# Designing a minibinder for a PilZ domain-containing protein

Target, a PilZ domain-containing protein from unclassified Acidobacteriota: MKINSIVIVNLLAPKQRFFGRLQDISTAGVTVRGIDLDAFEDWIENIQGHEESGVQPTTIFFPLHRVEKIILDEGIGAIPSLSNTFLTKVGCSVEDYLE

Starting binder: SLSSDIVEIVMEQNRPFLEAEFSEEERALVAKLFGMKLAVAAYKTDLYDKFAAANGDGAAMQRLFEGMPEEDRRIIQDLFQRAADEVRRRRAAQ

Backbone model:
């Protein structure tokens, strides 16, 4: 798992899934620039509709006790990665939106 | 042989419907859209870990699908139907 990989962080207490670019990982926790996965589709729609007041990425540090696991965003057979889903729908790389 | 890909399993289960309603090109689009919808849903649930563990193993993938709770099968079938409906909407908009 390399810095700047696109990942999904599975969190506990409370349960949450955060999608984004991995900025840092240490024994203290993980820092991700991204969005709550529940907002993924709304985020794409806002970009397609040119809505500047909608869902926006944030940079968040999660203390390690909240982190269940970090999943690399990659496809499973014919199930595309979320990055590829973003590219197909938006026409631009998801990395461009997670600077 | 058994399909090791959950998208292919669901497409095969719906083959009579797909062949009656869609061209070969349209069926490929249904599969693509279904895969994208399933990608989001799988990460939001416990299904991602299960699909990843069974990927590339047709017997394991078939067992996973057949042993899946009714609620999960219903979610997957709903996503398939939404993908098919989207292809119909795109066709009607042409």
């Amino acid at each position: 798992m390399k810095i700047n990989s696109i990942v999904i962080v599975n969190l506990l207490a409370p349960k949450q899934r955060f999608f984004g670019r991995l900025q840092d990982i240490s024994t203290a926790g993980v820092t991700v620039r991204g969005i709550d996965l529940d907002a993924f589709e709304d985020w794409i729609e806002n970009i397609q509709g040119h809505e500047e007041s909608g869902v926006q990425p944030t940079t968040i540090f999660f203390p390690l006790h909240r982190v269940e696991k970090i999943i690399l965003d990659e496809g499973i057979g014919a199930i595309p990665s979320l990055s590829n889903t973003f590219l197909t729908k938006v026409g631009c790389s998801v990395e461009d939106y997670l600077e | 042989s058994l399909s090791s890909d959950i998208v292919e399993i669901v497409m095969e289960q719906n083959r009579p419907f797909l062949e009656a309603e869609f061209s070969e090109e349209e069926r490929a689009l249904v599969a693509k859209l279904f895969g994208m919808k399933l990608a989001v849903a799988a990460y939001k649930t416990d299904l991602y870990d299960k699909f990843a563990a069974a990927n590339g193993d047709g017997a394991a993938m078939q067992r996973l699908f057949e042993g899946m709770p009714e609620e999960d099968r219903r979610i997957i079938q709903d996503l398939f139907q939404r993908a098919a409906d989207e292809v119909r909407r795109r066709r009607a908009a042409q």

All complexes here are computed models, and the binding outcomes drawn from them are predictions, not measurements.

## The binder's second helix and its neighbours

Problem: The starting binder is the first template, the design that replacements are made in and compared with. In its second helix, Lys44 packs against target Leu37 and makes a backbone hydrogen bond to target Arg17. What does K44E do?

Solution: The modelled interaction gets weaker, so Lys44 stays. Glu44 lies near target Asp38, and the two negative charges probably repel. Binder Tyr43 also loses a hydrogen bond to target Glu74, although binder Asp46 gains a salt bridge with target Lys15.

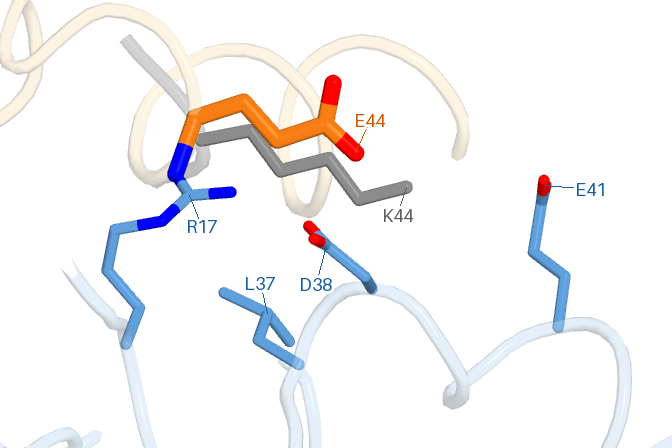
K44E, with the old side chain in gray, the new one in orange, and target Arg17, Leu37, Asp38 and Glu41 in blue. The close-ups each come from a single predicted structure, whose polar contacts are dashed; the discussion ignores those that don't recur across predictions.

Problem: Ala52, in the binder's third helix, only grazes target Ile76. What follows when A52S adds a hydroxyl?

Solution: Predicted binding is about the same, and the template keeps alanine. Ser52 is just as peripheral, which may explain the indifference. Binder Val40 and Lys44 pick up contacts with target Glu41 and Asp38, respectively, without evident benefit.

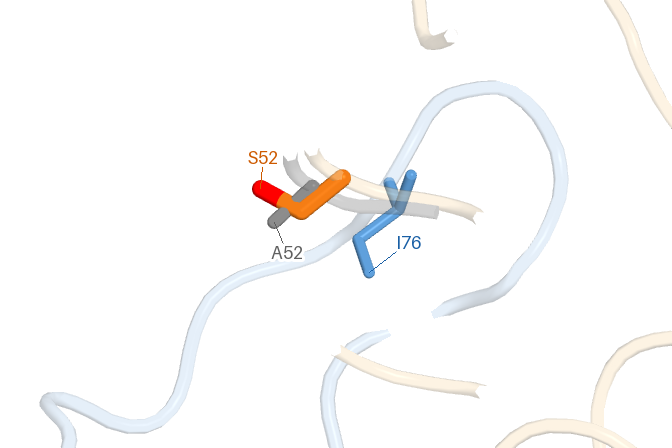
A52S beside target Ile76.

Problem: In the binder's first helix, Ile6 rests against target Ile79. How does I6W fare?

Solution: This design is predicted to bind far worse and is set aside. It has no reliably modelled pose, so contacts cannot explain the result. The large indole ring may simply not fit.

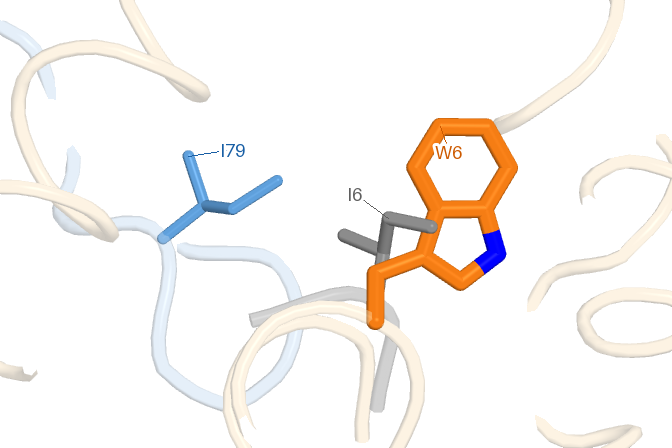
I6W near target Ile79, with the variant laid onto the template's pose.

Problem: Tyr43, in the binder's second helix, sits against target Ile8, Ile71 and Leu82. Its backbone hydrogen-bonds to target Arg17, and its side chain to the backbone of target Glu74. What is the effect of Y43M?

Solution: The modelled interaction gets much stronger, and this design becomes the template. Met43 keeps the target's Ile8, Leu82 and Arg17 as partners, trades Ile71 for Leu37 in this model, and gives up the Glu74 bond. Target Glu41 now touches binder Val40 and forms a salt bridge with binder Lys44. Flexible methionine may fit this hydrophobic patch better than a rigid ring, letting its neighbours settle in.

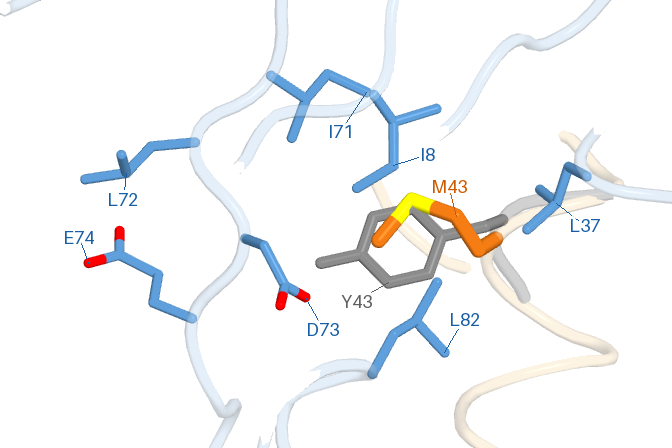
Y43M among target Ile8, Leu37, Ile71, Glu74 and Leu82.

Problem: On the same helix, binder Met36 reaches target Pro80, Thr85, Thr88 and Lys89. What happens with M36S?

Solution: Predicted binding is far worse, so methionine remains. Ser36 makes only glancing contact with target Pro80 and Thr85, and is probably too short and polar to cover this surface.

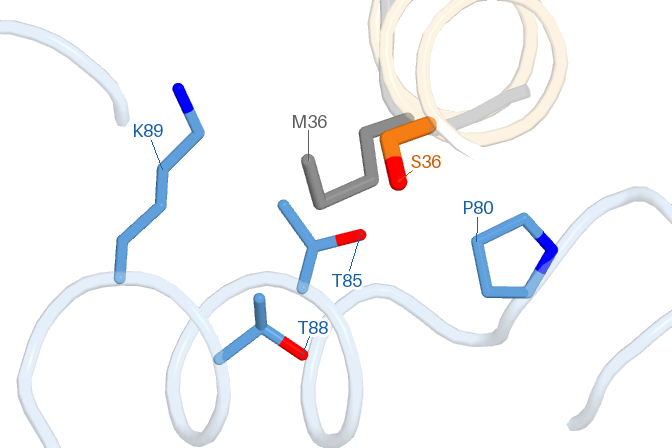
M36S facing target Pro80, Thr85, Thr88 and Lys89.

## Around the target loop from Gly77 to Pro80

Problem: Binder Ile6 contacts target Ile79 from the start of the first helix. How does the template respond to I6P?

Solution: The design is predicted to bind better, and Pro6 joins Met43 in the template. Proline holds the same contact, while binder Asp5 gains one with target Gly77 and binder Val7 with target Ile79. Proline is often comfortable at the start of a helix, and its compactness may let these neighbours approach the loop.

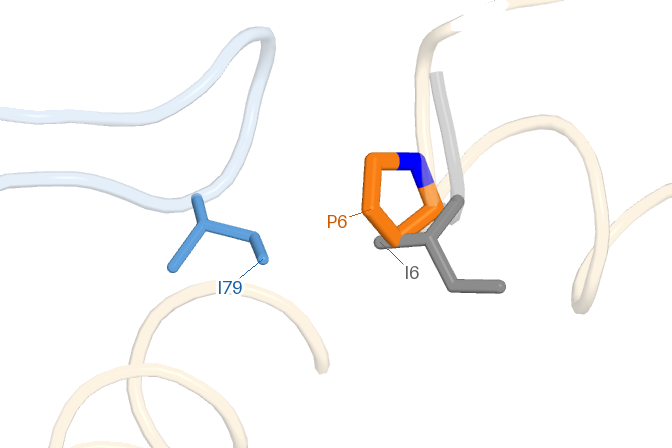
I6P next to target Ile79.

Problem: Gly35, in the binder's second helix, lightly brushes target Ala78, Ile79 and Pro80. What comes of giving it a side chain with G35I?

Solution: The modelled interaction gets much weaker, and glycine stays. Ile35 packs against all three residues, but binder Asp5 loses its contacts with target Gly77 and Ala78, including a hydrogen bond. The added bulk likely occupies room that the loop needs to seat itself.

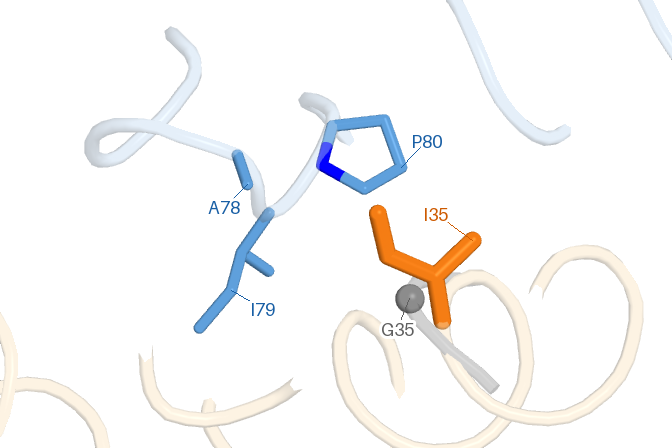
G35I alongside target Ala78, Ile79 and Pro80.

Problem: Asp5, just before the binder's first helix, touches target Gly77 and Ala78 and hydrogen-bonds to the Ala78 backbone. What does D5N change?

Solution: The design is predicted to bind far worse and is dropped. Asn5 lacks the hydrogen bond and scarcely reaches target Ala78. Binder Val7, Met36 and Phe51 lose contact with target Ile79, Lys89 and Ile76, respectively. Asparagine is nearly the same size as aspartate, which suggests that the charged carboxylate, a good acceptor for a backbone NH, is what matters.

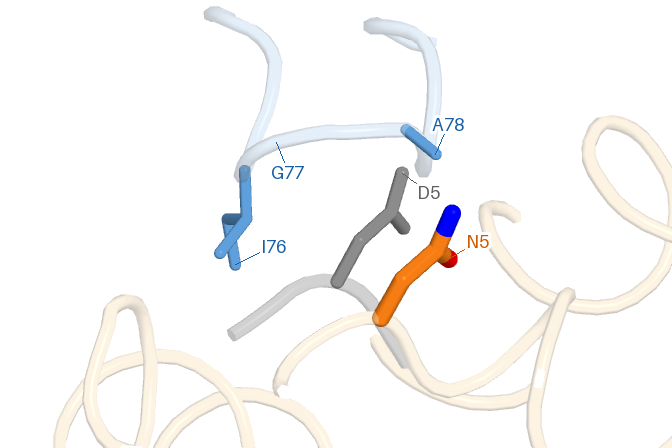
D5N by target Ile76, Gly77 and Ala78.

Problem: Binder Met36 spans target Pro80 and the helical residues Thr85, Thr88 and Lys89. How does M36Q, a replacement of similar length, compare?

Solution: The modelled interaction weakens, so the template is unchanged. Gln36 retains only target Thr85. Taken with the serine design, this suggests that the position needs nonpolar character as well as reach.

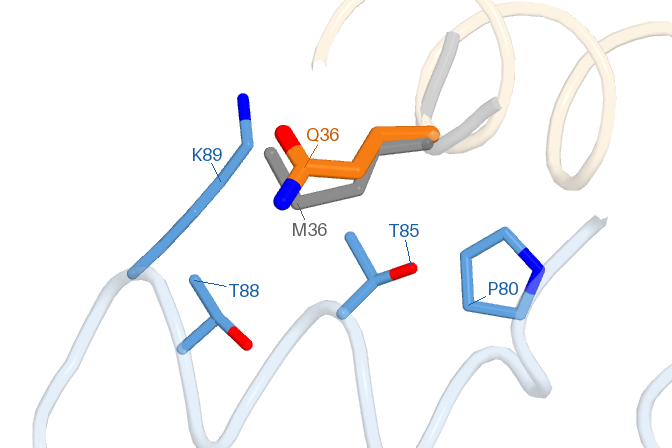
M36Q with target Pro80, Thr85, Thr88 and Lys89.

Problem: D5L puts a hydrophobic side chain where binder Asp5 meets target Gly77 and bonds to the target's Ala78 backbone. What results?

Solution: A much weaker modelled interaction leaves Asp5 in place. Leu5 touches only target Gly77, and its side chain cannot hydrogen-bond, which likely loosens the hold on the loop. Binder Val7 loses target Ile79, and binder Phe51 loses target Ile76. Also gone is a contact between binder Met43 and target Ile71 that varies among the models.

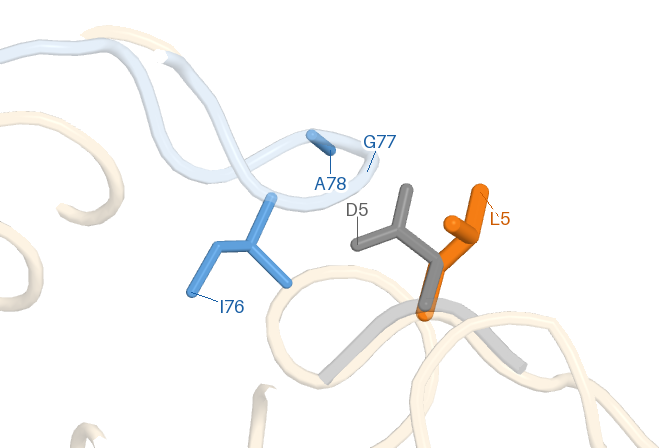
D5L near target Ile76, Gly77 and Ala78.

## The salt bridges and the start of the first helix

Problem: In the template, binder Lys44 has a salt bridge to target Glu41 alongside its contacts with target Leu37 and Arg17. What does K44W do?

Solution: This design is predicted to bind much worse, and lysine is retained. Trp44 finds no stable partner on the target, and binder Met43 loses target Ile71. Both replacements tried here remove a flexible positive side chain, which probably suits the target's acidic Asp38 and Glu41.

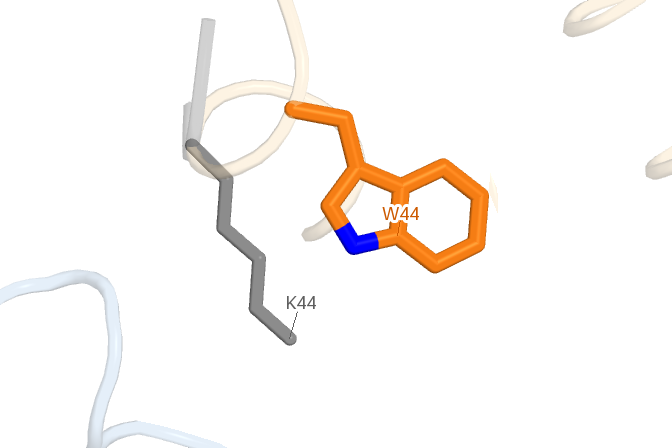
K44W, with the old binder laid onto the new pose and no target residue close enough to be drawn.

Problem: Binder Pro6 lies against target Ile79. What is the effect of P6V?

Solution: The modelled interaction is essentially unchanged, and the template keeps proline. Val6 still meets target Ile79, although binder Val7 no longer does and binder Asp5 loses its packing against target Gly77 and Ala78. Small size may therefore matter more at position 6 than those extra contacts or the proline ring.

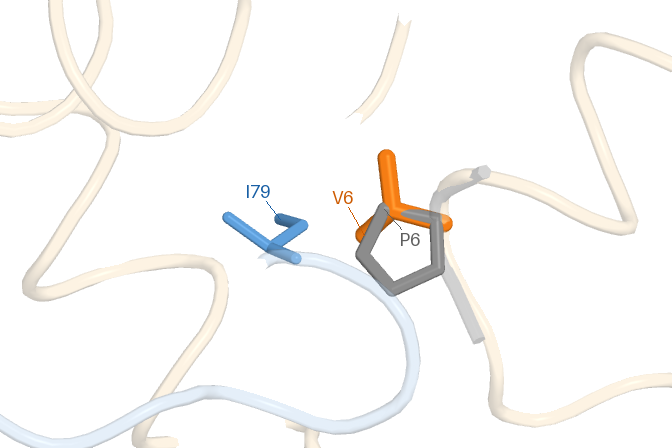
P6V beside target Ile79.

Problem: Asp49, in the binder's third helix, forms a salt bridge with target Lys69. What happens when D49E lengthens it by one methylene group?

Solution: The modelled interaction gets stronger, and Glu49 enters the template. It preserves the salt bridge and also packs against target Lys69 and Ile71. The extra reach seems to add contact with this strand at no cost to the charge pairing.

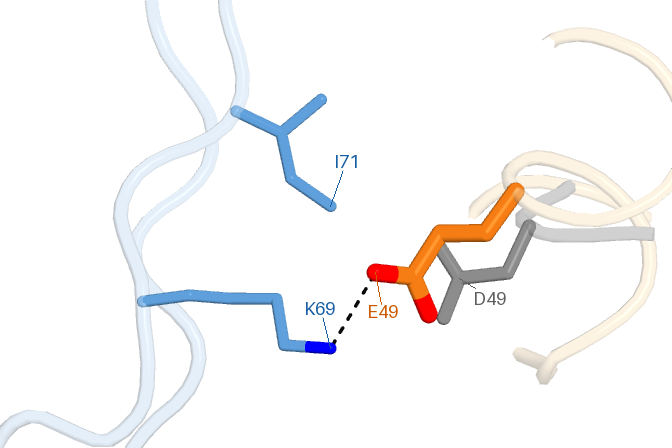
D49E facing target Lys69 and Ile71.

## Around target Ile76 and Ile79

Problem: Phe51, in the binder's third helix, lies across target Ile76 and Ile79. How does F51A fare?

Solution: Predicted binding is far worse, so the ring stays. Ala51 barely reaches target Ile76, binder Asp5 loses packing against target Ala78, and binder Met43 loses target Ile71. A methyl group probably leaves the loop's two isoleucines poorly covered.

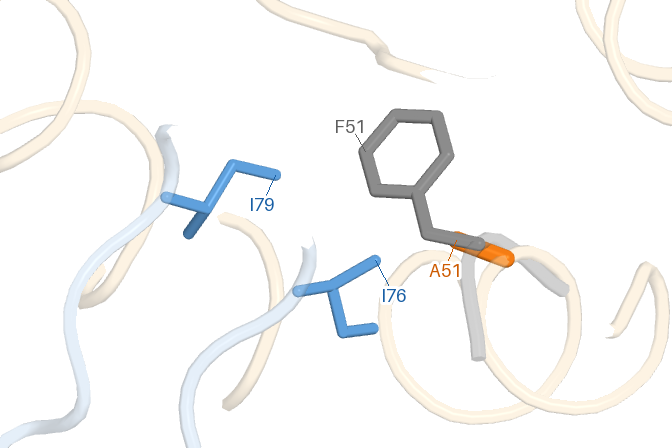
F51A with target Ile76 and Ile79.

Problem: F51I offers the same two target isoleucines a branched aliphatic partner in place of binder Phe51. What follows?

Solution: The design is predicted to bind worse and is not carried forward. Ile51 touches both, but binder Asp5 loses target Gly77 and binder Glu49 loses target Ile71. Hydrophobicity alone seems insufficient, and the broader ring likely fills the space better.

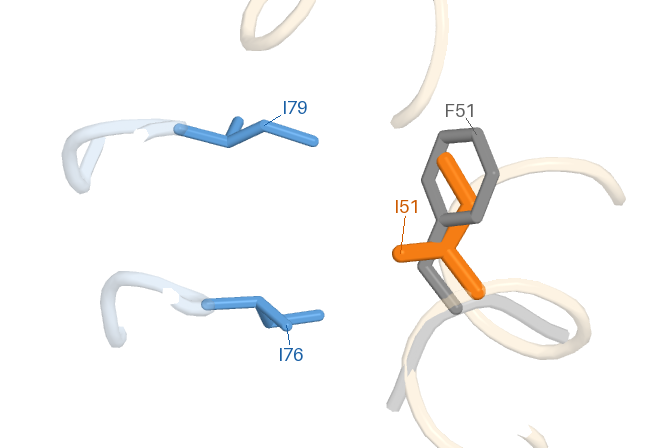
F51I next to target Ile76 and Ile79.

Problem: Binder Asp5, hydrogen-bonded to target Ala78 and touching target Gly77, directly precedes the binder's Pro6. What does a second proline, D5P, do?

Solution: The modelled interaction becomes much weaker, and aspartate remains. Pro5 only skims target Ala78, and binder Glu49 loses target Ile71. All three replacements at position 5 lose the hydrogen bond, pointing to it as a likely anchor.

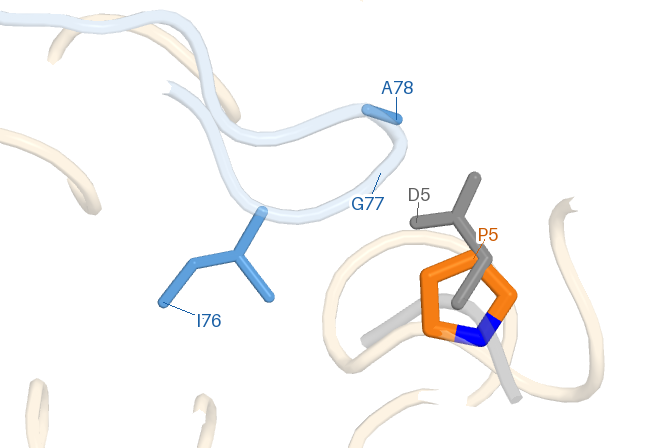
D5P alongside target Ile76, Gly77 and Ala78.

Problem: With Glu49 now in the template, P6I returns isoleucine to where binder Pro6 meets target Ile79. How does it compare?

Solution: It is predicted to bind worse, so Pro6 stays. Ile6 keeps the contact and binder Ala52 gains one with target Ile76, but binder Asp5 loses packing against target Gly77 and Ala78. Valine shed that packing without a predicted penalty, so these contacts do not explain the difference. Isoleucine's greater bulk may.

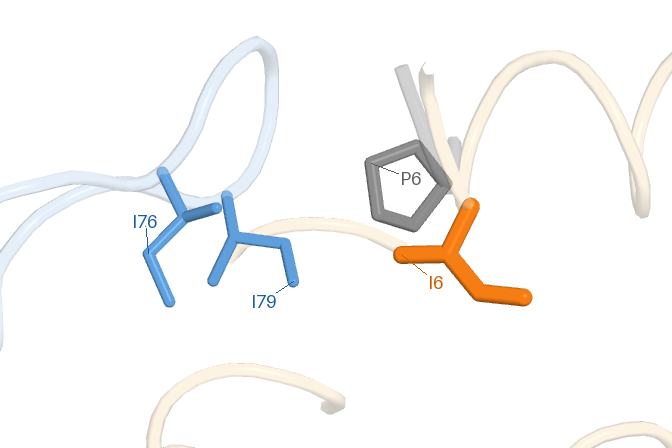
P6I near target Ile76 and Ile79.

Problem: Asn55, in the loop after the binder's third helix, leans on target Ile76. What is the effect of N55I?

Solution: Predicted binding holds about level, and the template keeps asparagine. Ile55 still contacts target Ile76, now joined by binder Ala52, while binder Asp5 loses target Gly77. These small changes may offset one another.

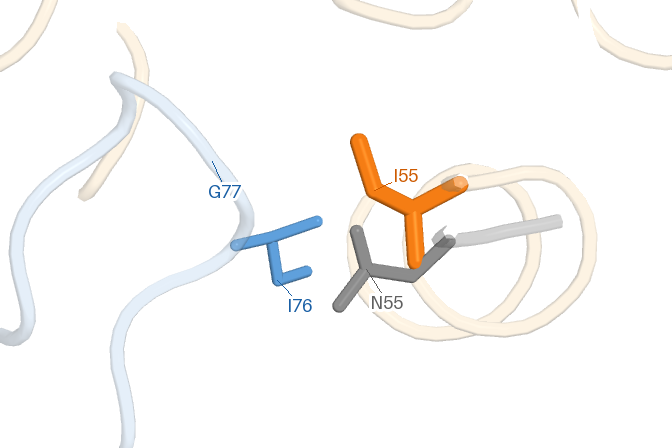
N55I by target Ile76 and Gly77.

## The whole interface

The best design carries I6P, Y43M and D49E. Its interface is modelled with confidence, and it is predicted to bind far better than the starting binder.

Final binder: SLSSDPVEIVMEQNRPFLEAEFSEEERALVAKLFGMKLAVAAMKTDLYEKFAAANGDGAAMQRLFEGMPEEDRRIIQDLFQRAADEVRRRRAAQ

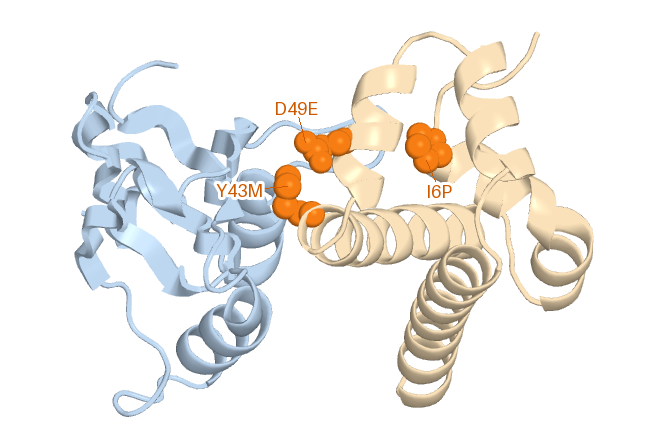
The final complex, with the target in pale blue, the binder in pale orange and the side chains that differ from the start as orange spheres.

Along the target loop from Ile76 to Pro80, the predictions favor a close fit. On the binder, this means Asp5 to hydrogen-bond to the loop's backbone, a compact proline or valine at position 6, Gly35 to leave room, and the ring of Phe51 to cover both isoleucines.

Beyond the loop, they favor long, flexible, nonpolar side chains: binder Met36 against the target helix bearing Thr85, and binder Met43 in the patch around target Ile8, Leu37 and Leu82. Two charge pairs complete the interface, binder Lys44 with target Glu41 and binder Glu49 with target Lys69. Binder positions 52 and 55 each tolerate the one replacement tried.

In the binder, the predictions argue against bulk at 6 or 35, polar side chains at 36, tyrosine in place of methionine at 43, an acid or a large aromatic at 44, a smaller side chain at 51, and giving up the aspartate at 5.